Designing a nanobody against a DUF596 domain-containing protein from Comamonadaceae

The target is a DUF596 domain-containing protein from Comamonadaceae, and the binder is a nanobody, numbered here sequentially along its chain.

Target sequence: MIEKMLSDAEYEMVTYYGGGRSLYALWDSWENSESQSFETRRDTFVWILERLLREGRIKLHKNGVFWNSPIDEQIETFRNGFPISERDADERCTKPGAEPAYEGVGMNVWWFLDICPAGVAWREVDGSYAIAD

Starting nanobody sequence: QVQLQESGGGLVQAGGSLRLSCAASGTIFSINYSGWYRQAPGKEREFVATINKYGKIKYADSVKGRFTISRDNAKNTVYLQMNSLKPEDTAVYYCAVVALGRRLRLYWGQGTQVTVSS

The predicted pose of the binder on its target:
Amino acid sequence: MIEKMLSDAEYEMVTYYGGGRSLYALWDSWENSESQSFETRRDTFVWILERLLREGRIKLHKNGVFWNSPIDEQIETFRNGFPISERDADERCTKPGAEPAYEGVGMNVWWFLDICPAGVAWREVDGSYAIAD
Amino acid sequence: QVQLQESGGGLVQAGGSLRLSCAASGTIFSINYSGWYRQAPGKEREFVATINKYGKIKYADSVKGRFTISRDNAKNTVYLQMNSLKPEDTAVYYCAVVALGRRLRLYWGQGTQVTVSS
Repeated sequence: MIEKMLSDAEYEMVTYYGGGRSLYALWDSWENSESQSFETRRDTFVWILERLLREGRIKLHKNGVFWNSPIDEQIETFRNGFPISERDADERCTKPGAEPAYEGVGMNVWWFLDICPAGVAWREVDGSYAIAD
Repeated sequence: QVQLQESGGGLVQAGGSLRLSCAASGTIFSINYSGWYRQAPGKEREFVATINKYGKIKYADSVKGRFTISRDNAKNTVYLQMNSLKPEDTAVYYCAVVALGRRLRLYWGQGTQVTVSS
């Protein structure tokens, strides 16, 4: 059984605020997200993404080409692409030559701007998918 | 289109204080991070302080206890209160803002000079 990371009400609130926006909005959209451990926050984000995919509310794309692999494979791509820890992310995003703004913000900006393997498209009322990023 | 306007730099004697301001204007839906960075001549730009939309603050070790970041959300303005200034604090100070509208974007200010005389 898949462990439920958010209540239905929390899920709908997060996806309401994140709807139509980049994936970063889902990462940083609930009130106490910054108080979670990195691992809990990552697992919650991946859980939200999987649920949105299975509900058909989003599709993932790279350069406008929608992903059509099984959802489990899409989710594993995101899970495997995340840093092991917040410290790992900080070390990776502060290497010489890196964008100086990433120090201090770390995973919250660096990964979603430079590393994230896909953009998101949100389902519209007419059933089409609109690319957000 | 976000524009950042910095102010408050200048010349000050060691031990003195300055307060920097960075006002964000333009089409802004939400500011997720605001921060201060600095660049001394011949060195790479380095982190000073950040504050996120939930109020979580980080400081560089070299400024902890002397510098305080704060913000006024109604004015979309971030501040850096710099106390007990040292000559090694001399640098151009840059404001950076990470804002989320439809897309996540990073904006930089033009910089303001801070010079601390011994």

Every structure below is a computer model, and every verdict on binding comes from a predicted score for the modelled interface, not from a laboratory measurement, so whether any of these designs really binds is unknown.

The first round made one change, p.Leu100Phe, in the third binding loop (CDR3). Leu100 sat against the target's Tyr24 and Ala25. The interaction between the target and the p.Leu100Phe variant was predicted to suffer, so the starting nanobody remained the working design. Phe100 still met Tyr24 but lost Ala25, and the backbone hydrogen bond between the binder's Arg102 and the target's Ser22 disappeared as well. The likely reason is size: the larger aromatic ring seems to fit this spot less well than leucine.

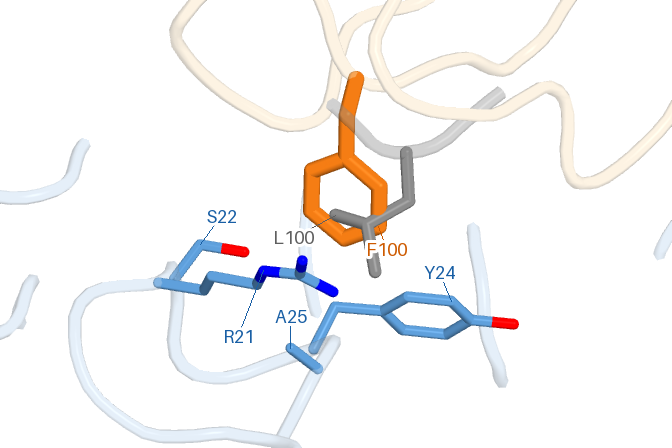
The p.Leu100Phe change beside the target's Arg21, Ser22, Tyr24 and Ala25, with the old side chain in gray, the new one in orange and the target's residues in blue. Throughout, dashed lines are the polar contacts of just the one model drawn; the text counts only contacts that most of the models share.

Round two tried p.Leu104Pro, also in CDR3. Leu104 rested on the target's Tyr24 and Leu113. The p.Leu104Pro form of the binder was predicted to grip the target less tightly, and the change was dropped. Pro104 kept both of those neighbors. The losses were elsewhere: Tyr37 no longer hydrogen-bonded to the backbone of the target's Glu103, Lys58 came away from Gly104, and Leu100 came away from Ala25. Proline restricts the backbone, so it may have shifted the loop and disturbed contacts beyond its own.

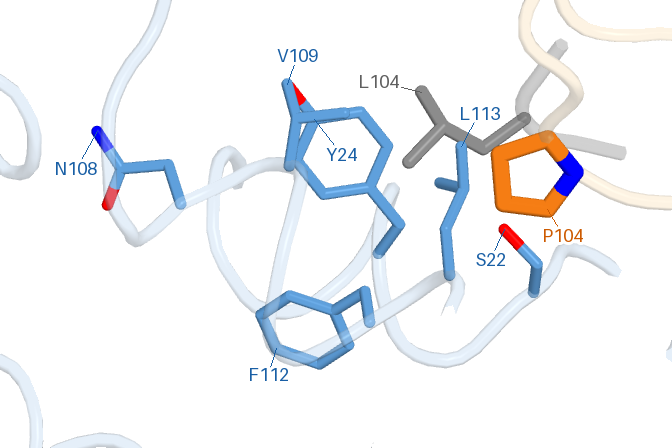
The p.Leu104Pro change, shown with the target's Ser22, Tyr24, Asn108, Val109, Phe112 and Leu113.

The third round made p.Tyr33Phe in the first binding loop (CDR1). Tyr33 lay against the target's Val105, Asn108 and Val109, and it hydrogen-bonded to Asn108. Predicted binding with p.Tyr33Phe worsened sharply, and the working design did not change. The model gave no trustworthy placement for Phe33, so there were no new contacts to read. The two side chains differ only by a hydroxyl group, which suggests that a polar group is useful at this position.

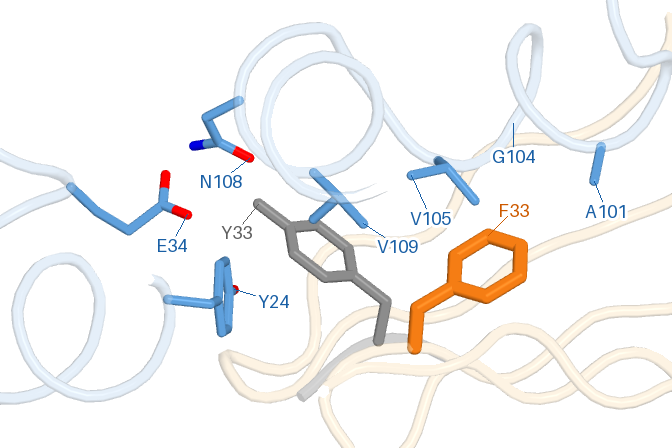
The p.Tyr33Phe change, with the target's Tyr24, Glu34, Ala101, Gly104, Val105, Asn108 and Val109.

In round four the change was p.Thr50Asp, in the second binding loop (CDR2). Thr50 touched the target's Gly104, and its side chain hydrogen-bonded to that residue's backbone. Computed against the working design, p.Thr50Asp came out strongly negative for binding and was not kept. Asp50 could not be placed with any confidence. The target's Glu103 is next to Gly104, so a likely problem is the new negative charge being brought close to one already there.

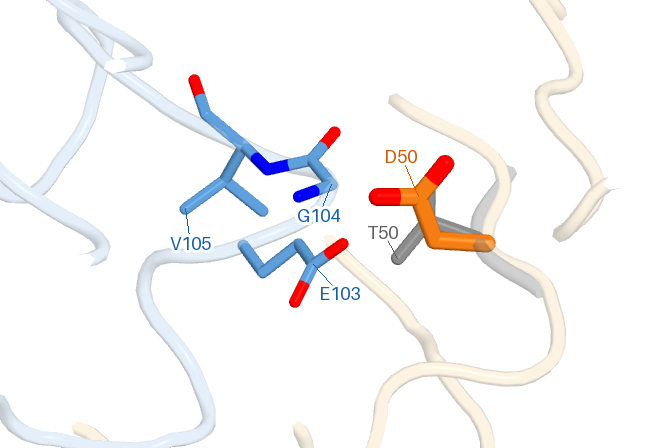
The p.Thr50Asp variant laid onto the earlier design's pose, with the target's Glu103, Gly104 and Val105.

Round five returned to position 100 with p.Leu100Trp. As before, Leu100 was in contact with the target's Tyr24 and Ala25. The interaction between the target and the p.Leu100Trp variant was predicted to suffer badly, and leucine stayed. The model had no dependable position for Trp100. Tryptophan is bulkier still than the phenylalanine of round one, and its predicted loss was larger, which fits the idea that space here is limited.

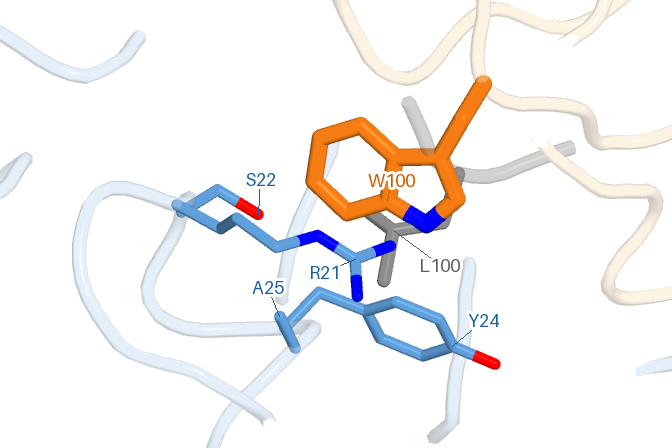
The p.Leu100Trp change near the target's Arg21, Ser22, Tyr24 and Ala25.

Round six made p.Tyr54Arg in CDR2, where Tyr54 leaned on the target's Glu34. The p.Tyr54Arg form of the binder was predicted to grip the target more tightly, and it became the new working design. Arg54 kept the contact with Glu34 and added salt bridges to both Asp28 and Glu34, along with a side-chain hydrogen bond to the backbone of Asp28. It also came near the target's Arg41, a like charge that should count against it. The probable reason for the net gain is simple attraction between a positive side chain and two acidic residues.

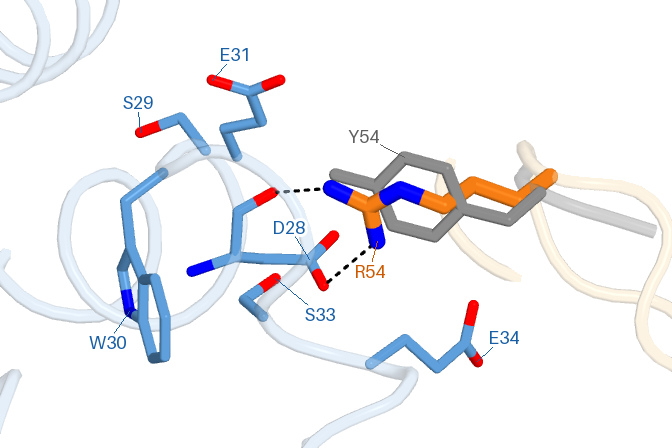
The p.Tyr54Arg change, with the target's Asp28, Ser29, Trp30, Glu31, Ser33 and Glu34.

Round seven combined three changes: p.Phe29Gly in CDR1, and p.Gly101Thr and p.Arg102Tyr in CDR3. Phe29 lay against the target's Arg21, Gly101 made only marginal contact with that same residue, and Arg102 shared a backbone-to-backbone hydrogen bond with Ser22. Predicted binding with p.Phe29Gly, p.Gly101Thr and p.Arg102Tyr together worsened, and all three were set aside. Gly29 had no lasting contact with the target, and Thr101 touched Arg21 as lightly as glycine had. Tyr102 kept the backbone bond and also reached Ala132. The missing Phe29 contact is the clearest loss, but the round cannot show which change was responsible.

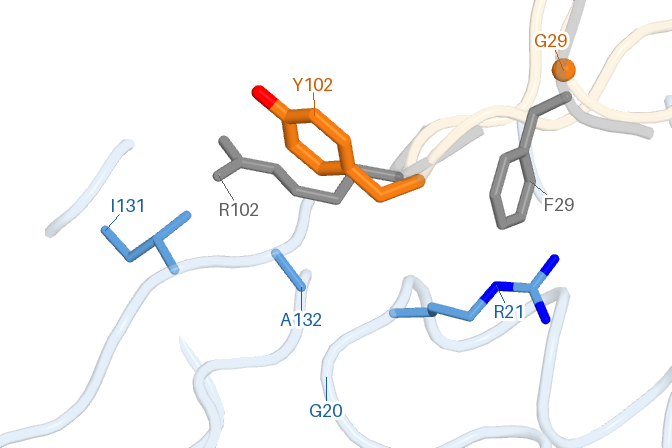
The p.Arg102Tyr and p.Phe29Gly changes, with the target's Gly20, Arg21, Ile131 and Ala132.

Round eight tested p.Leu106Tyr in CDR3. Leu106 nestled against the target's Glu99 and Ala101. Computed against the working design, p.Leu106Tyr was strongly negative for binding, so Leu106 was retained. No reliable placement emerged for Tyr106. Tyrosine is larger than leucine and carries a polar hydroxyl, and either difference could make it a poor fit.

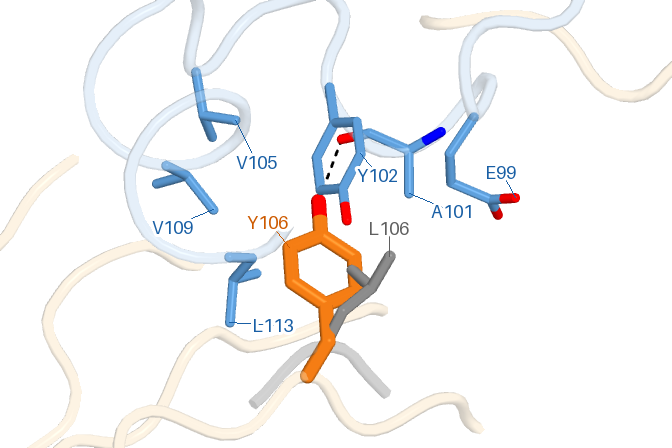
The p.Leu106Tyr change, with the target's Glu99, Ala101, Tyr102, Val105, Val109 and Leu113.

Round nine changed the neighboring part of the same loop with p.Arg103Ile. Arg103 touched the target's Asp133. The interaction between the target and the p.Arg103Ile variant was predicted to be essentially unaffected, and the working design kept its arginine. Ile103 still met Asp133 and also touched Ser22. A positive charge therefore does not appear to be essential here, even with an acidic residue close by.

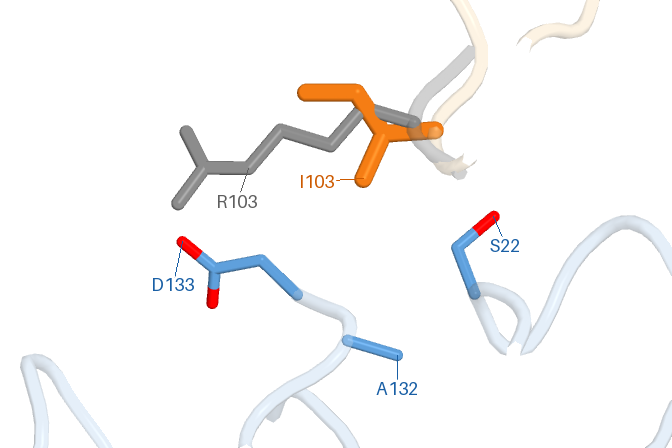
The p.Arg103Ile change beside the target's Ser22, Ala132 and Asp133.

Round ten joined p.Lys53Thr and p.Lys56Arg, both in CDR2, with p.Arg103Pro in CDR3. Lys53 formed a salt bridge with the target's Asp28, Lys56 lay along Glu34, and Arg103 touched Asp133. The form of the binder carrying p.Lys53Thr, p.Lys56Arg and p.Arg103Pro was predicted to grip the target far less tightly, and none of the three was adopted. The model could not settle any of the new side chains. Threonine has no charge and cannot replace the salt bridge to Asp28, which may be part of the trouble, though the three effects cannot be separated.

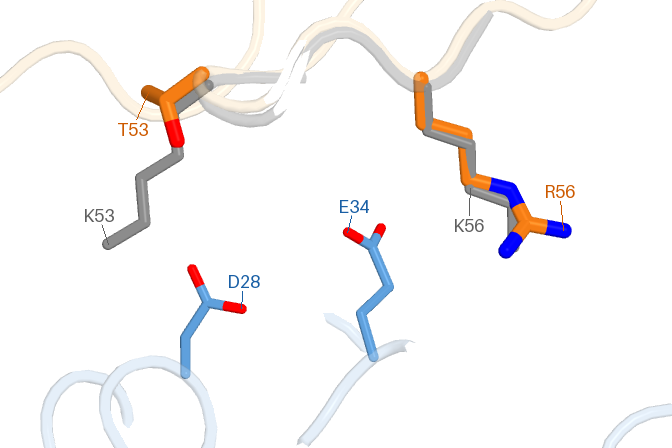
The p.Lys56Arg and p.Lys53Thr changes laid onto the earlier design's pose, with the target's Asp28 and Glu34.

Round eleven brought together p.Phe29Val and p.Asn32Leu in CDR1 and p.Leu104Trp in CDR3. Phe29 met the target's Arg21, Asn32 touched Tyr24 and hydrogen-bonded to Asp28, and Leu104 rested on Tyr24 and Leu113. Predicted binding with p.Phe29Val, p.Asn32Leu and p.Leu104Trp worsened greatly, leaving the working design in place. None of the three replacements had a believable position. Leucine at 32 cannot make the side-chain hydrogen bond that asparagine made, which is one plausible cost among several.

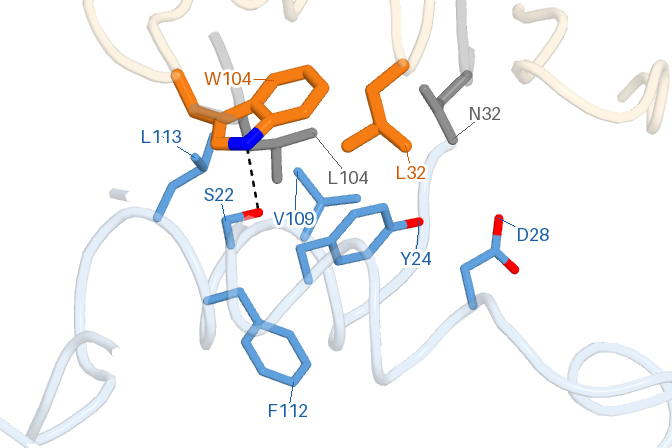
The p.Leu104Trp and p.Asn32Leu changes, with the target's Ser22, Tyr24, Asp28, Val109, Phe112 and Leu113.

Round twelve consisted of p.Arg54Met and p.Lys58Ser in CDR2 and p.Arg102Tyr in CDR3. Arg54 held its salt bridges to the target's Asp28 and Glu34, Lys58 touched Gly104, and Arg102 had its backbone bond with Ser22. Computed against the working design, p.Arg54Met with p.Lys58Ser and p.Arg102Tyr was strongly negative for binding, and the trio was rejected. No contacts could be read with confidence for the new residues. Methionine is uncharged and cannot form those salt bridges, a likely contributor that the round does not isolate.

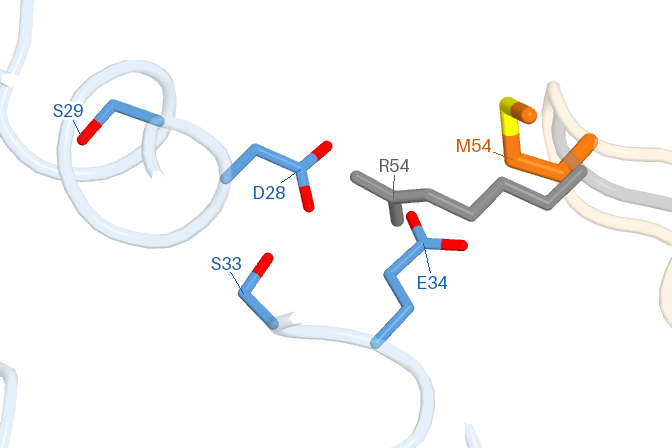
The p.Arg54Met change, with the target's Asp28, Ser29, Ser33 and Glu34.

Round thirteen put p.Arg54Gly and p.Lys56Arg in CDR2 alongside p.Leu106Tyr in CDR3. Arg54 again bridged the target's Asp28 and Glu34, Lys56 lay along Glu34, and Leu106 sat on Glu99 and Ala101. The interaction between the target and the variant with p.Arg54Gly, p.Lys56Arg and p.Leu106Tyr was predicted to suffer heavily, so the working design stood. The new side chains had no clear resting place in the model. Since p.Leu106Tyr alone had already brought a large predicted loss in round eight, it probably accounts for much of this one.

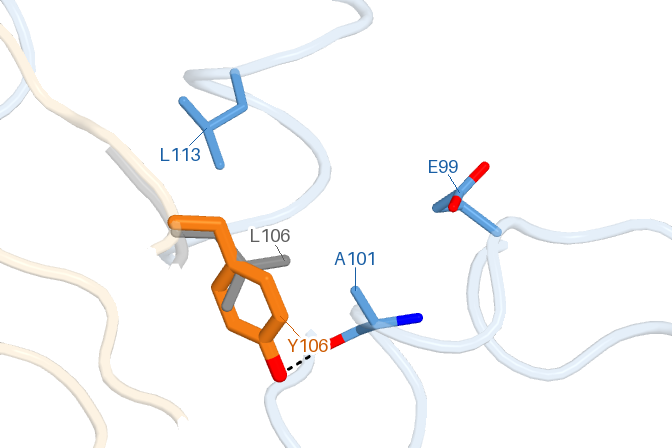
The p.Leu106Tyr change, with the target's Glu99, Ala101 and Leu113.

Round fourteen made one small change in CDR3, p.Gly101Ala. Gly101 had only a fleeting contact with the target's Arg21. The p.Gly101Ala form of the binder was predicted to grip the target much less tightly, and glycine was kept. Ala101 had no well-defined placement. So little contact was at stake that the interface does not explain the size of the drop.

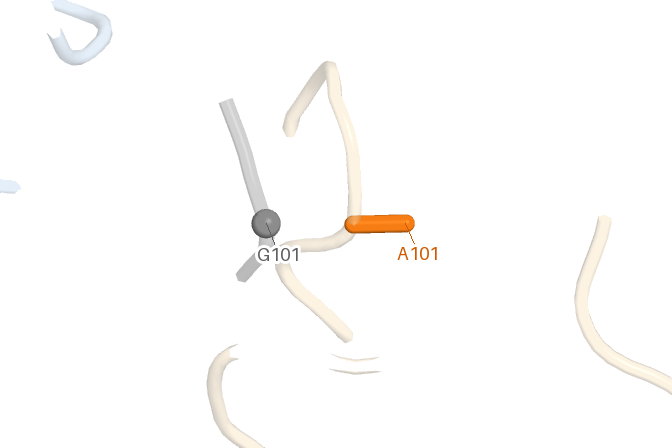
The p.Gly101Ala change, where no target residue is close enough to be drawn.

Round fifteen combined p.Asn52Lys and p.Lys56Phe in CDR2 with p.Leu104Ile in CDR3. Asn52 hydrogen-bonded to the target's Glu34, Lys56 lay along that same residue, and Leu104 touched Tyr24 and Leu113. Predicted binding with p.Asn52Lys, p.Lys56Phe and p.Leu104Ile worsened by a large margin, and the changes went no further. Again the model offered no firm positions for the replacements. Phenylalanine at 56 gives up a positive charge beside Glu34, which may have hurt, but the combination hides each change's share.

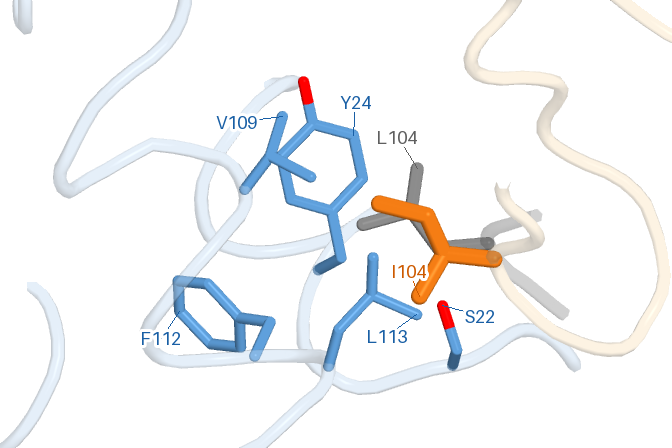
The p.Leu104Ile change, with the target's Ser22, Tyr24, Val109, Phe112 and Leu113.

Round sixteen made p.Ser34Met at the end of CDR1. Ser34 had no lasting contact with the target. Computed against the working design, p.Ser34Met was positive for binding, and it was carried forward alongside Arg54. Met34 made no steady contact either, so the interface does not explain the gain. Methionine is larger and more hydrophobic than serine, and it may help the nanobody's own packing.

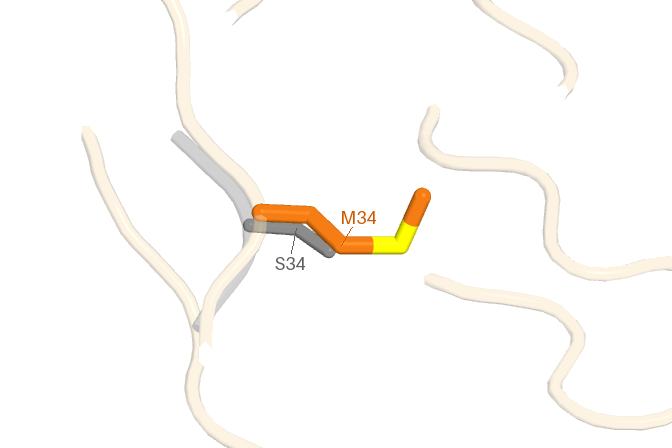
The p.Ser34Met change, where no target residue is close enough to be drawn.

Round seventeen made p.Ile28Asp and p.Tyr33Asp in CDR1 together with p.Arg103Gly in CDR3. The binder's Ile28 had no steady contact with the target. Tyr33 touched Val105, Asn108 and Val109 and hydrogen-bonded to Asn108, while Arg103 met Asp133. The interaction between the target and the variant with p.Ile28Asp, p.Tyr33Asp and p.Arg103Gly was predicted to benefit, and all three changes were accepted. The binder's new Asp28 still had no steady target contact, Asp33 kept only Val105, and Gly103 just grazed Ser22 and Asp133. The backbone bond between Arg102 and Ser22 was lost, but Val98 now reached Val105, perhaps because the smaller residue at 33 left it room. Which change produced the gain is unknown.

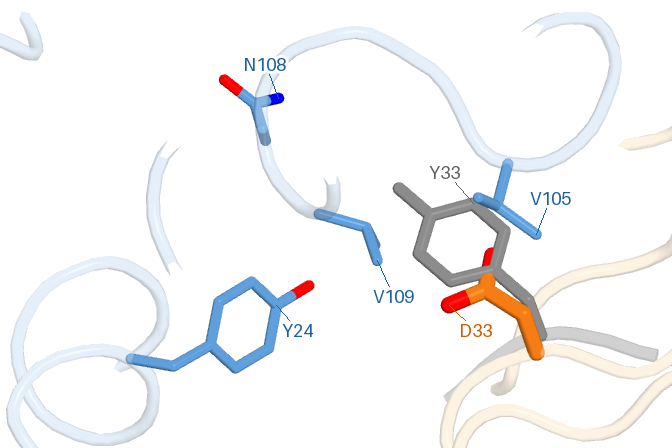
The p.Tyr33Asp change, with the target's Tyr24, Val105, Asn108 and Val109.

That last variant is the overall best, and it is predicted to bind far better than the starting nanobody. It carries p.Ile28Asp, p.Tyr33Asp, p.Ser34Met, p.Tyr54Arg and p.Arg103Gly.

Final nanobody sequence: QVQLQESGGGLVQAGGSLRLSCAASGTDFSINDMGWYRQAPGKEREFVATINKRGKIKYADSVKGRFTISRDNAKNTVYLQMNSLKPEDTAVYYCAVVALGRGLRLYWGQGTQVTVSS

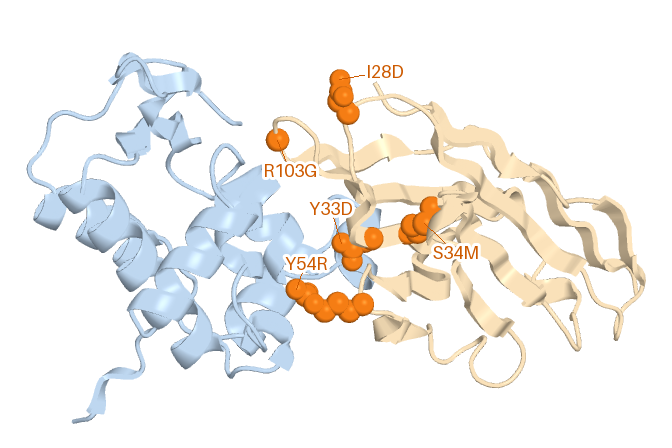
The whole final complex, with the target in pale blue, the binder in pale orange and the side chains that differ from the start as orange spheres.

What does this target want from a binder? The clearest answer is positive charge facing its acidic pair, Asp28 and Glu34. The predictions favor arginine at binder position 54, the one charge gain tested alone, and the final model also has Lys53 bridging Asp28. Asn52 adds a hydrogen bond to Glu34. Removing charge at 53, 54 or 56 occurred only in combinations that fared far worse, so those positions are best left positive, with some doubt about each one's share.

The CDR3 leucines form the greasy part of the interface. At 100 and 106, the predictions favor leucine over the larger aromatic residues tried. At 104, proline alone was worse, while tryptophan and isoleucine appeared only in failing combinations, so leucine is the safe choice there too.

Position 50 suits a small, uncharged, polar residue such as threonine, which can bond to the backbone of Gly104; a negative charge near Glu103 is best avoided. Position 33 is subtler. Phenylalanine did badly, yet aspartate was part of a winning set without the bond to Asn108, so that bond cannot be essential, and a polar side chain looks the better bet. Glycine is favored at 101 for reasons the contacts do not reveal. Position 103 is more forgiving: isoleucine made little difference and glycine sat in the best design, though proline appeared in a failing trio.

Tyr37, Arg45, Phe47 and Trp108, in the framework, cover the target's stretch from Glu99 to Gly104. No round altered them, so their importance is read from the modelled contacts alone, and keeping them is the cautious course. Finally, p.Ser34Met is a reminder that a residue with no steady hold on the target can still matter to the prediction.